The target is a TIR domain-containing protein from the Terrabacteria group of bacteria, and the sequence here may cover just one of its domains. Its binding site spans helices and loops, with aromatic side chains set among charged ones.

Target sequence: MAQTVRDQVFISYSRKDKVWLDRLYDMLAPLLRAGQIKIWDDTHIVPGTRWYEEITDAISSAKVAVLLVSANFLASDFIAKHELTPILEAAKKEHVTILWIAVGHCLYQYTELKDYQAVNNPAKPLGSLSSSMRNKELTRICKEIIKHI

The starting design, a 70-residue minibinder: REEQKELLNRMFDLIRGTYQDQVMSLLGDLYENGDNPEKLREYAAKLRKYVSQQSPEFQEAFRRYEEAVQ

This is the structural model for those sequences.
Amino acid sequence: MAQTVRDQVFISYSRKDKVWLDRLYDMLAPLLRAGQIKIWDDTHIVPGTRWYEEITDAISSAKVAVLLVSANFLASDFIAKHELTPILEAAKKEHVTILWIAVGHCLYQYTELKDYQAVNNPAKPLGSLSSSMRNKELTRICKEIIKHI
Amino acid sequence: REEQKELLNRMFDLIRGTYQDQVMSLLGDLYENGDNPEKLREYAAKLRKYVSQQSPEFQEAFRRYEEAVQ
């Protein structure tokens, strides 16, 4: 048996970009209610618990890692060191799918993400789209996430 | 040690809801490197630079953390 069981979606995001996390959950709500997808993000952590271990355990359980990428995301040392690095290492050694989404313009080309194709076009990040086109793109992106579950 | 991890988690809780990325990152570094005295010394020294800016409860938790790791 593999030493790590991976059966859920881990979402890595900057707290400054929480609106995108919320929009993703809104789009996926029917599947979440039906129990068809398991998602973890840091808003699930209750104060007084072992916060850091909750994050590392969630990464260890991830089958799909969804990254909401922006300048805020790339600026976070915590994300870079304690979420992104372990996720990318897991992807190289294990069957973890990385699906990164450009929510804002950023310098992703100067990071390890340059080696991974974004789910959407980084020249047209979600934050640059009209609400109609954003919802169309979110729908397509969520279908892509569902394919990897 | 479990006491060290408890104090680190308390410090996490005291700063959650603030965007103190560097403090969070250093707390993670201390958590990950609990069995490496050289790394603990390095990261604790970096964290100490932010401690006077934090709440009295954070400052007390850090003081107790340093005592627990000595």

Every structure and every effect on binding described here comes from computation, not experiment.

At the start, the binder's first helix lies along target G48, R50, W51 and Y52, and the following loop reaches target R15, K16 and P47. Its second helix meets target W51, Y52 and E53, along with S76, D77, F78, K81 and H82. Each candidate makes changes to the current lead, the best binder so far, and is compared with it.

For the binder carrying S25G/D29R, predicted association with the target is strongly disfavored relative to the starting design. No reliable bound arrangement emerges. In the current lead, S25 rests against target D77 and F78, while D29 forms a salt bridge with target K81 and a hydrogen bond with H82. Glycine may loosen the helix, and arginine would set a positive charge beside that lysine. Either could account for the loss.

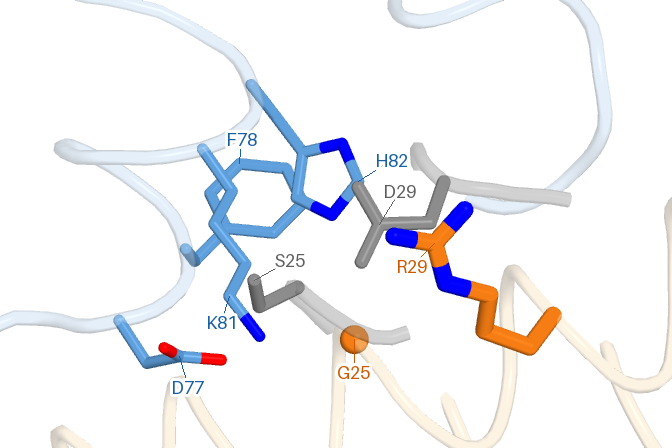
Binder changes S25G/D29R are shown with old side chains in gray, new ones in orange, and target D77, F78, K81 and H82 in blue. Here and below, any dashes link polar atoms that lie close in one sampled model; the text follows the consensus of the predictions, so the two can differ.

With N9H/S25A, predicted binding gets much worse, and the binder cannot be placed with confidence. Binder N9 normally lies against target R50 and hydrogen-bonds to the backbone of target W51, a geometry that a histidine ring may not reproduce. Alanine suits a helix but removes the hydroxyl of binder S25, so neither change is cleared.

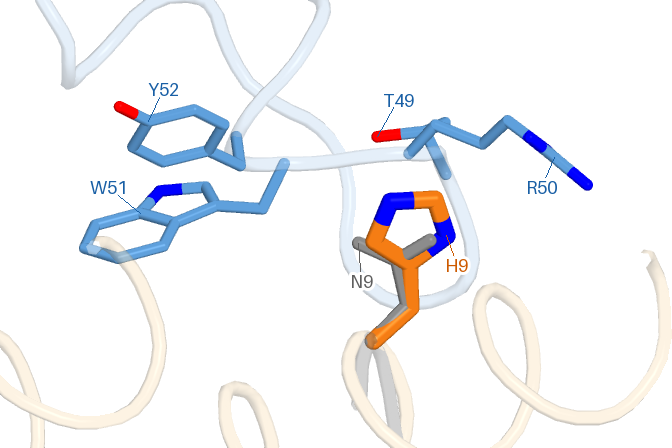
Binder N9H, overlaid on the current lead's pose, appears with target T49, R50, W51 and Y52.

The binder bearing N9T/R16M is predicted to engage the target about as tightly as the current lead does. T9 gives up the backbone hydrogen bond but touches target G48 and W51, and binder L27 also gains contact with W51. M16 leans on target P47 as arginine did, suggesting that this contact needs no charge. Neither change is kept.

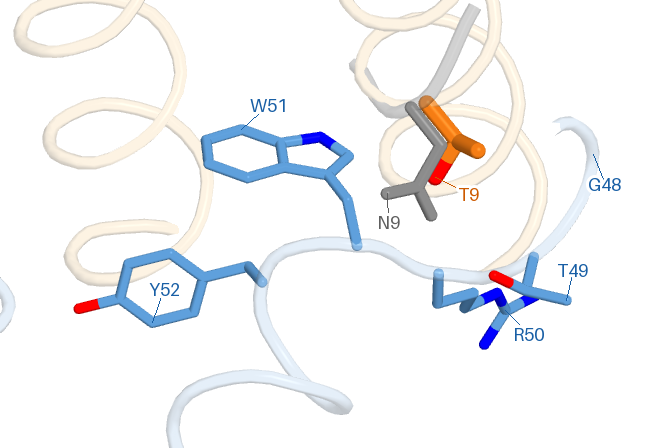
Binder N9T is shown beside target G48, T49, R50, W51 and Y52.

The computed consequence of S25G/D29N is greatly weakened binding, with no dependable model of the complex. Asparagine is close to aspartate in size but cannot form the salt bridge with target K81. A charge reversal is therefore not needed for a large loss, although both candidates altering binder D29 also carry S25G, which could be responsible by itself.

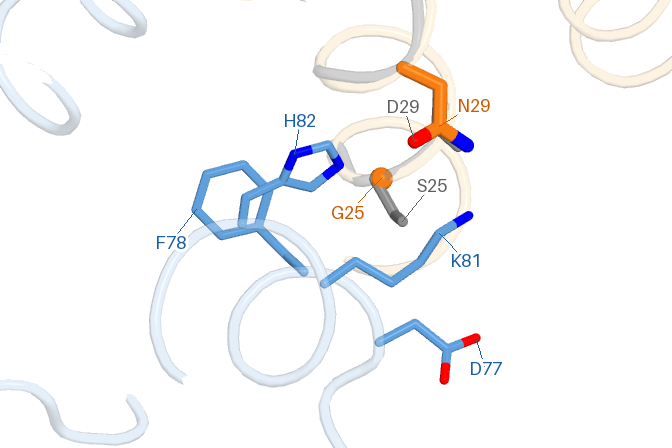
Binder S25G/D29N, overlaid on the current lead's pose, appears with target D77, F78, K81 and H82.

The E2R/Q22Y variant loses much of its predicted affinity, and its position on the target becomes uncertain. Binder E2 had formed a salt bridge with target R50, which arginine would be expected to repel. Binder Q22 had hydrogen-bonded to target D77, and the longer, stiffer tyrosine may be unable to do the same.

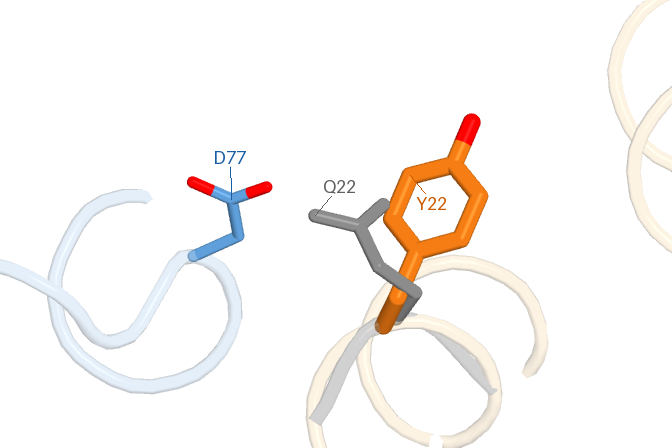
Binder Q22Y, overlaid on the current lead's pose, appears with target D77.

For the binder carrying R16Y/E32L, modelled association is on par with the current lead. Y16 leaves target P47 to lie against R15, hydrogen-bonding to it through the binder's backbone, and also bonds to the backbone of target D42. L32 still touches target Y52 but loses glutamate's hydrogen bond. Both positions may be tolerant, or a gain may offset a loss. The starting design stays.

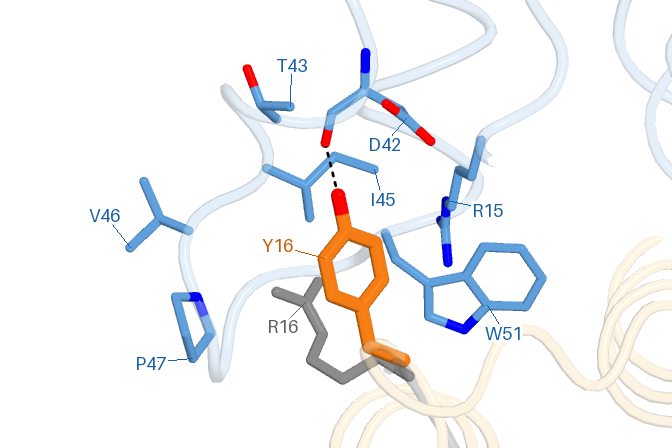
Binder R16Y is shown among target residues including R15, D42, I45 and P47.

When it comes to E2Q/S25N, predicted binding gets far worse, and no convincing complex forms. Glutamine removes the charge that paired binder E2 with target R50. Asparagine adds bulk where the small binder S25 fits against target D77 and F78. Every candidate altering that serine has fared badly, though always with a second change.

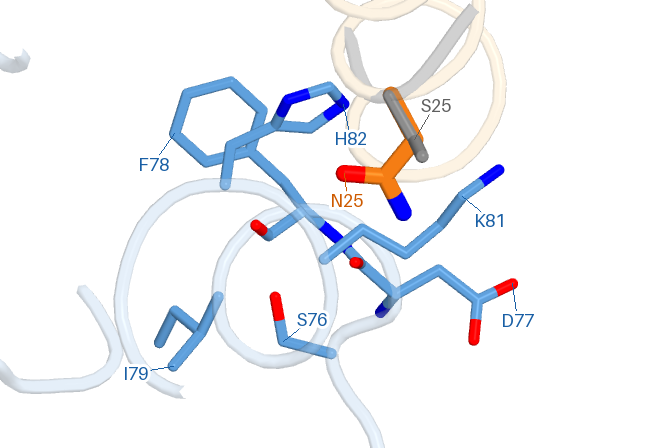
Binder S25N, overlaid on the current lead's pose, appears with target residues including D77, F78 and H82.

The binder bearing N9W/Y19E is expected to engage the target far less tightly than the current lead does. There is no trustworthy structure to inspect, but tryptophan may be too large for the place binder N9 occupies beside target R50 and W51. Glutamate removes the ring that lay against target R15 and K16, although its charge should suit those basic neighbors.

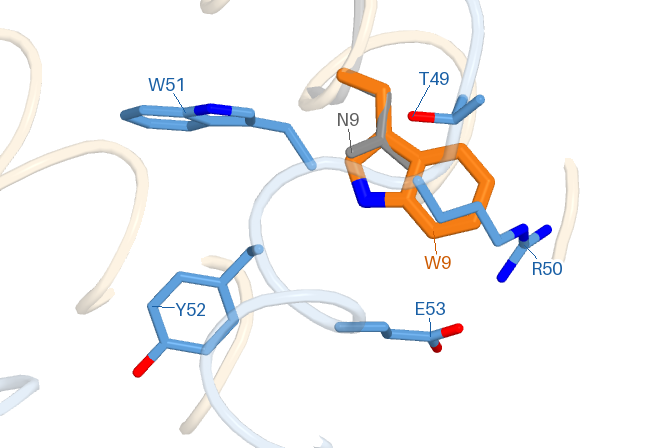
Binder N9W, overlaid on the current lead's pose, appears with target T49 through E53.

The predicted consequence of F12Y/G17D is strengthened binding, and this candidate becomes the current lead. Binder F12 touched target W51 and Y52. Tyrosine keeps the W51 contact and adds a hydrogen bond to target R15, while binder N9 loses its bond to the W51 backbone. In the binder's loop, G17 only grazed target R15, and D17 makes no lasting contact. The new hydrogen bond is a plausible reason for the gain, but aspartate could also help through loop shape or overall charge.

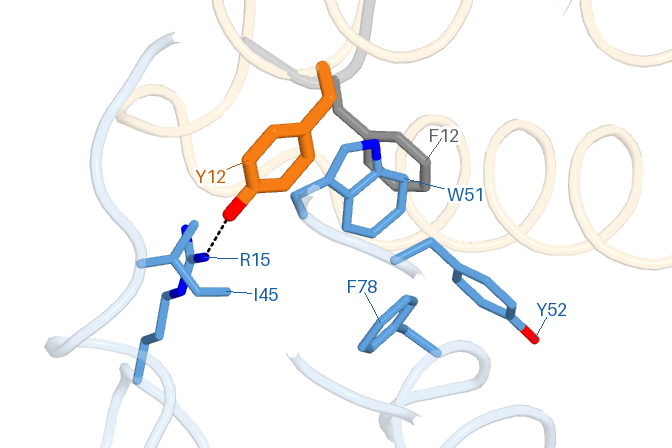
Binder F12Y is shown with target R15, I45, W51, Y52 and F78.

The M24W/S25W variant suffers a large loss of predicted affinity and has no well-defined binding position. In the current lead, M24 and S25 both sit against target F78, and the backbone of S25 hydrogen-bonds to target H82. The helix probably runs too close to the target here to accommodate adjacent tryptophans.

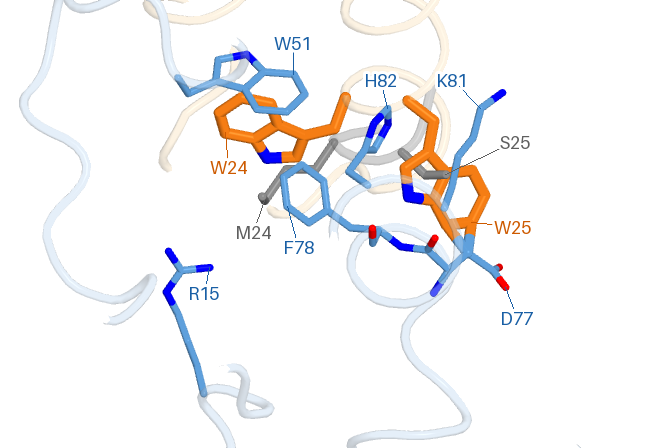
Binder M24W/S25W is shown with target residues including W51, D77, F78 and H82.

For the binder carrying M24Q/E32A, predicted association is favored over the current lead, and both changes are carried forward. Q24 touches target W51 as well as F78, where methionine in the preceding lead reached only F78. A32 keeps contact with target Y52 without the hydrogen bond, and binder K5 no longer sits near the like charge of target R50. Better packing may contribute, as may removing an acid from the neighborhood of target E53, but the two changes cannot be separated.

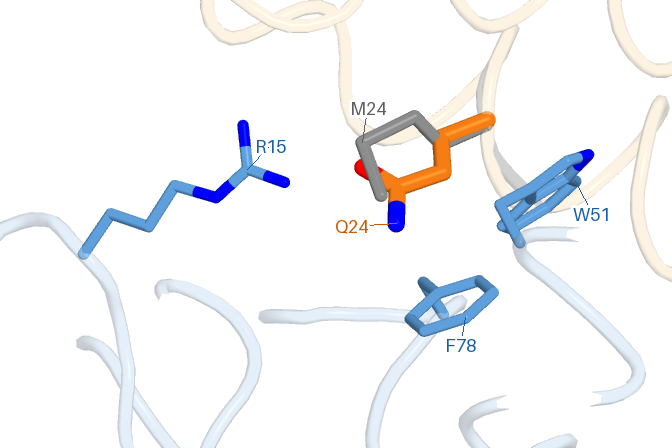
Binder M24Q is shown with target R15, W51 and F78.

With E6A/Q24F, computed binding stays about where it was, and neither change is kept. Binder position 6 has no consistent partner as either glutamate or alanine. F24 retains target F78 but loses W51, while binder Y19 gains contact with target K16 and binder K5 again approaches target R50. An aromatic ring at position 24 brings no evident advantage, even beside an aromatic patch.

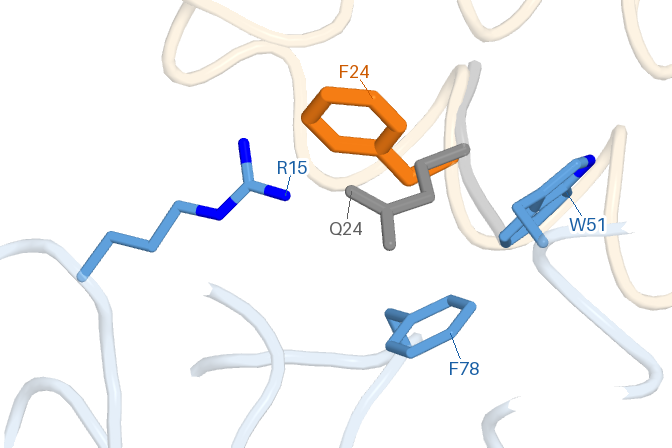
Binder Q24F is shown with target R15, W51 and F78.

The binder bearing E6D/Y19D is predicted to engage the target more tightly than the current lead does, and takes its place. D6 forms a salt bridge with target R50 that the longer glutamate did not make. D19 trades tyrosine's contact with target R15 for a salt bridge with K16. Binder E2 and K5 also make further contact with target R50, at the cost of bringing like charges together in the lysine's case, while target W51 loses a hydrogen bond from binder N9 and its contact with Q24. The new charge pairs plausibly outweigh these costs. An acid being accepted at position 19 also hints that tryptophan was the greater problem in N9W/Y19E.

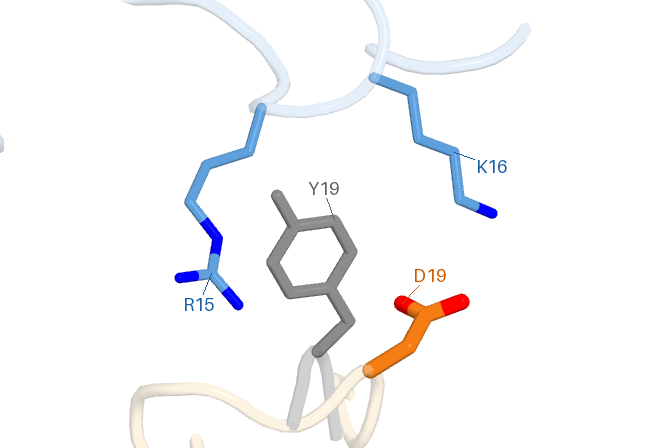
Binder Y19D is shown with target R15 and K16.

The modelled consequence of Q24R/G28A is greatly weakened binding. R24 gains a salt bridge with target D42 but presses against the positively charged target R15. Where glycine only brushed the surface, A28 meets target W51, Y52, F78 and H82. Meanwhile, backbone-mediated hydrogen bonds from binder E2, N9 and S25 to the target disappear, although N9 gains a different bond to W51. Added contacts need not mean a better fit: the methyl group may wedge the helix outward, and charge repulsion may add to the damage.

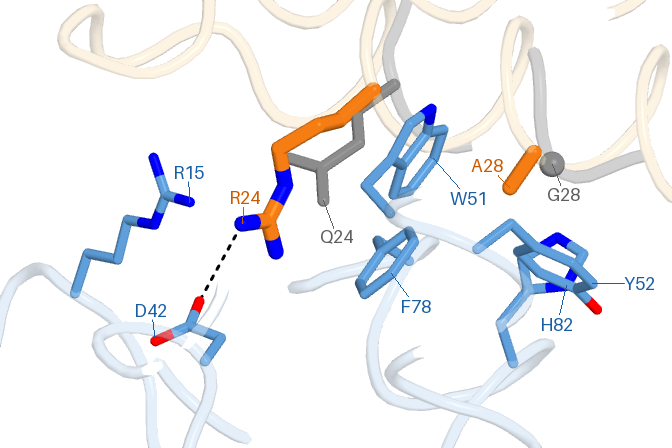
Binder Q24R/G28A is shown with target R15, D42, W51, Y52, F78 and H82.

The K5R/Y12A variant loses predicted affinity. R5 behaves much like lysine, pairing with target E53 while sitting near R50, though it no longer lies against that arginine. A12 still touches target W51, but binder N9 and Y31 stop packing against it, and binder E2 loses its backbone bond to target R50. The ring at position 12 may help organize the contacts around the tryptophan.

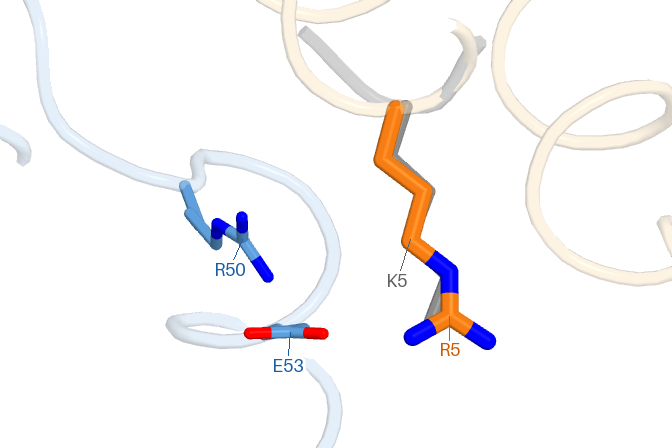
Binder K5R is shown with target R50 and E53.

For the binder carrying D21E/Y31W, computed association is strongly disfavored relative to the current lead. E21 keeps its hydrogen bond to target S76 but loses the one to the D77 backbone. W31 spreads over target R50 through E53, yet lacks tyrosine's hydrogen bond to E53. The salt bridges of binder K5 and D19 vanish too, as does the bond from binder Q22 to target D77. Both changes look conservative, but their extra size may shift polar groups out of alignment.

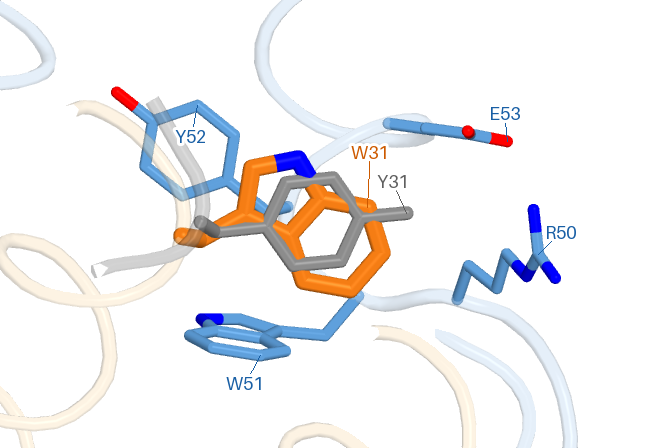
Binder Y31W is shown with target R50, W51, Y52 and E53.

When it comes to L8P/Y31K, predicted binding gets much worse, leaving no credible bound structure. Binder L8 makes only glancing contact with target W51, but proline is likely to distort the first helix. Lysine removes the ring that covered target W51, Y52 and E53, so the fold, the interface or both could suffer.

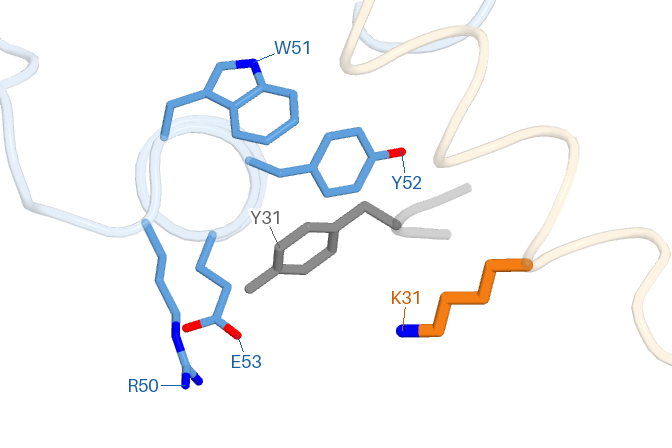
Binder Y31K, overlaid on the current lead's pose, appears with target R50, W51, Y52 and E53.

The binder bearing Y12V/R16Q is expected to engage the target far less tightly than the current lead does. V12 still reaches target W51, but Q16 keeps none of arginine's contacts with target R15, I45 and P47. Nearby, binder D19 loses its salt bridge with target K16, suggesting that the loop has slipped. Since methionine and tyrosine were tolerated at position 16 in the starting design, losing arginine may not be the whole explanation. Valine is smaller than the tyrosine it replaces and less suited to a helix.

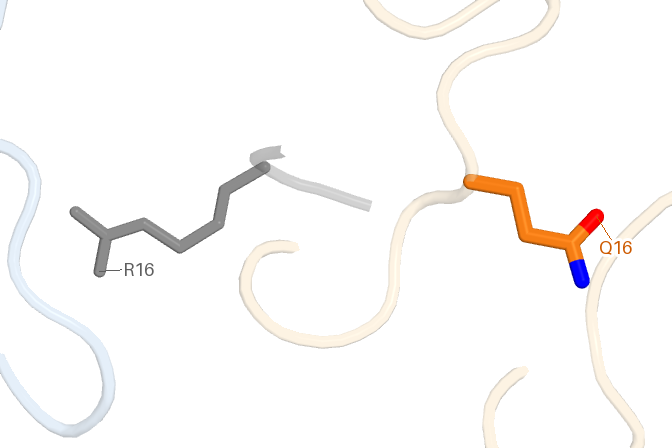
Binder R16Q is shown with the earlier binder overlaid on the new pose and no target residue near enough to draw.

The predicted consequence of D21E/Y31H is greatly weakened binding, with no reliable placement on the target. Histidine offers less surface than tyrosine to target W51 and Y52 and may not reach E53. Glutamate again lengthens the side chain beside target S76 and D77. Both candidates containing D21E also replace binder Y31, so its share of the loss is unresolved.

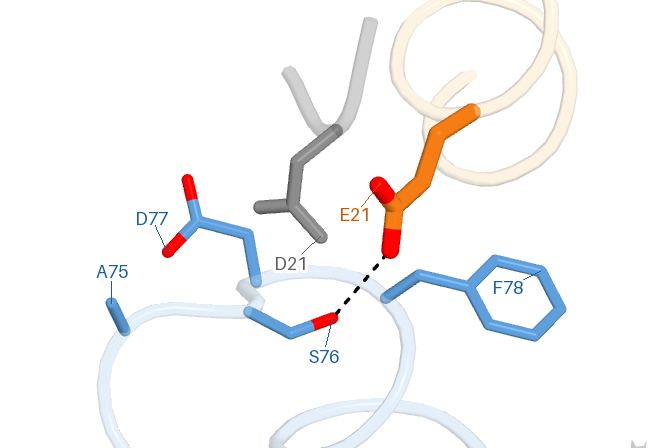
Binder D21E is shown with target A75, S76, D77 and F78.

The best design overall carries E6D/F12Y/G17D/Y19D/M24Q/E32A. It is predicted to bind far better than the starting design, and its interface is modelled with confidence.

Final sequence: REEQKDLLNRMYDLIRDTDQDQVQSLLGDLYANGDNPEKLREYAAKLRKYVSQQSPEFQEAFRRYEEAVQ

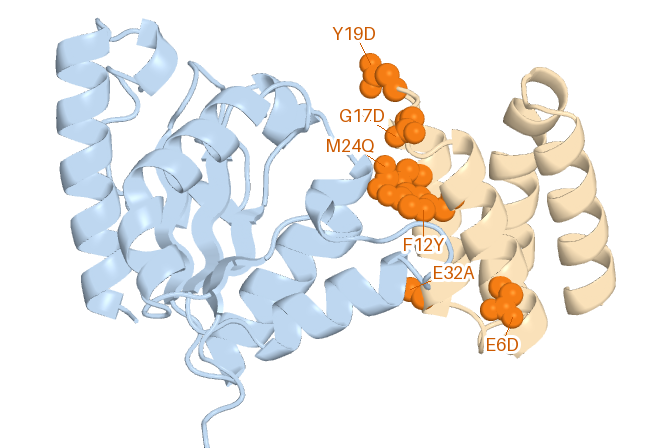
The final complex is shown with the target in pale blue, the binder in pale orange, and side chains that differ from the start as orange spheres.

The predictions favor a binder that covers target W51, Y52 and F78 without crowding them. That means an aromatic ring at binder position 12, tyrosine at 31, where it also hydrogen-bonds to target E53, and small residues at 25 and 28, preferably serine and glycine. Binder position 9 suits a compact polar side chain such as asparagine or threonine. Positions 24 and 32 are more permissive, with glutamine and alanine in the best design.

Around this center, the predictions favor acids facing the target's basic residues: binder E2 and D6 toward target R50, binder D19 toward target K16, and binder D29 toward target K81. Binder D21 and Q22 supply hydrogen bonds to target S76 and D77, and position 16 calls for a large side chain that keeps the loop against the target.

Because the changes come in pairs, these preferences are inferences. With that caution, the predictions argue against bulky residues at binder positions 9 and 25, small ones at 12, positive charges at 2, 24 or 29, a longer acid at 21, replacement of S25, G28 or Y31, and proline within the first helix.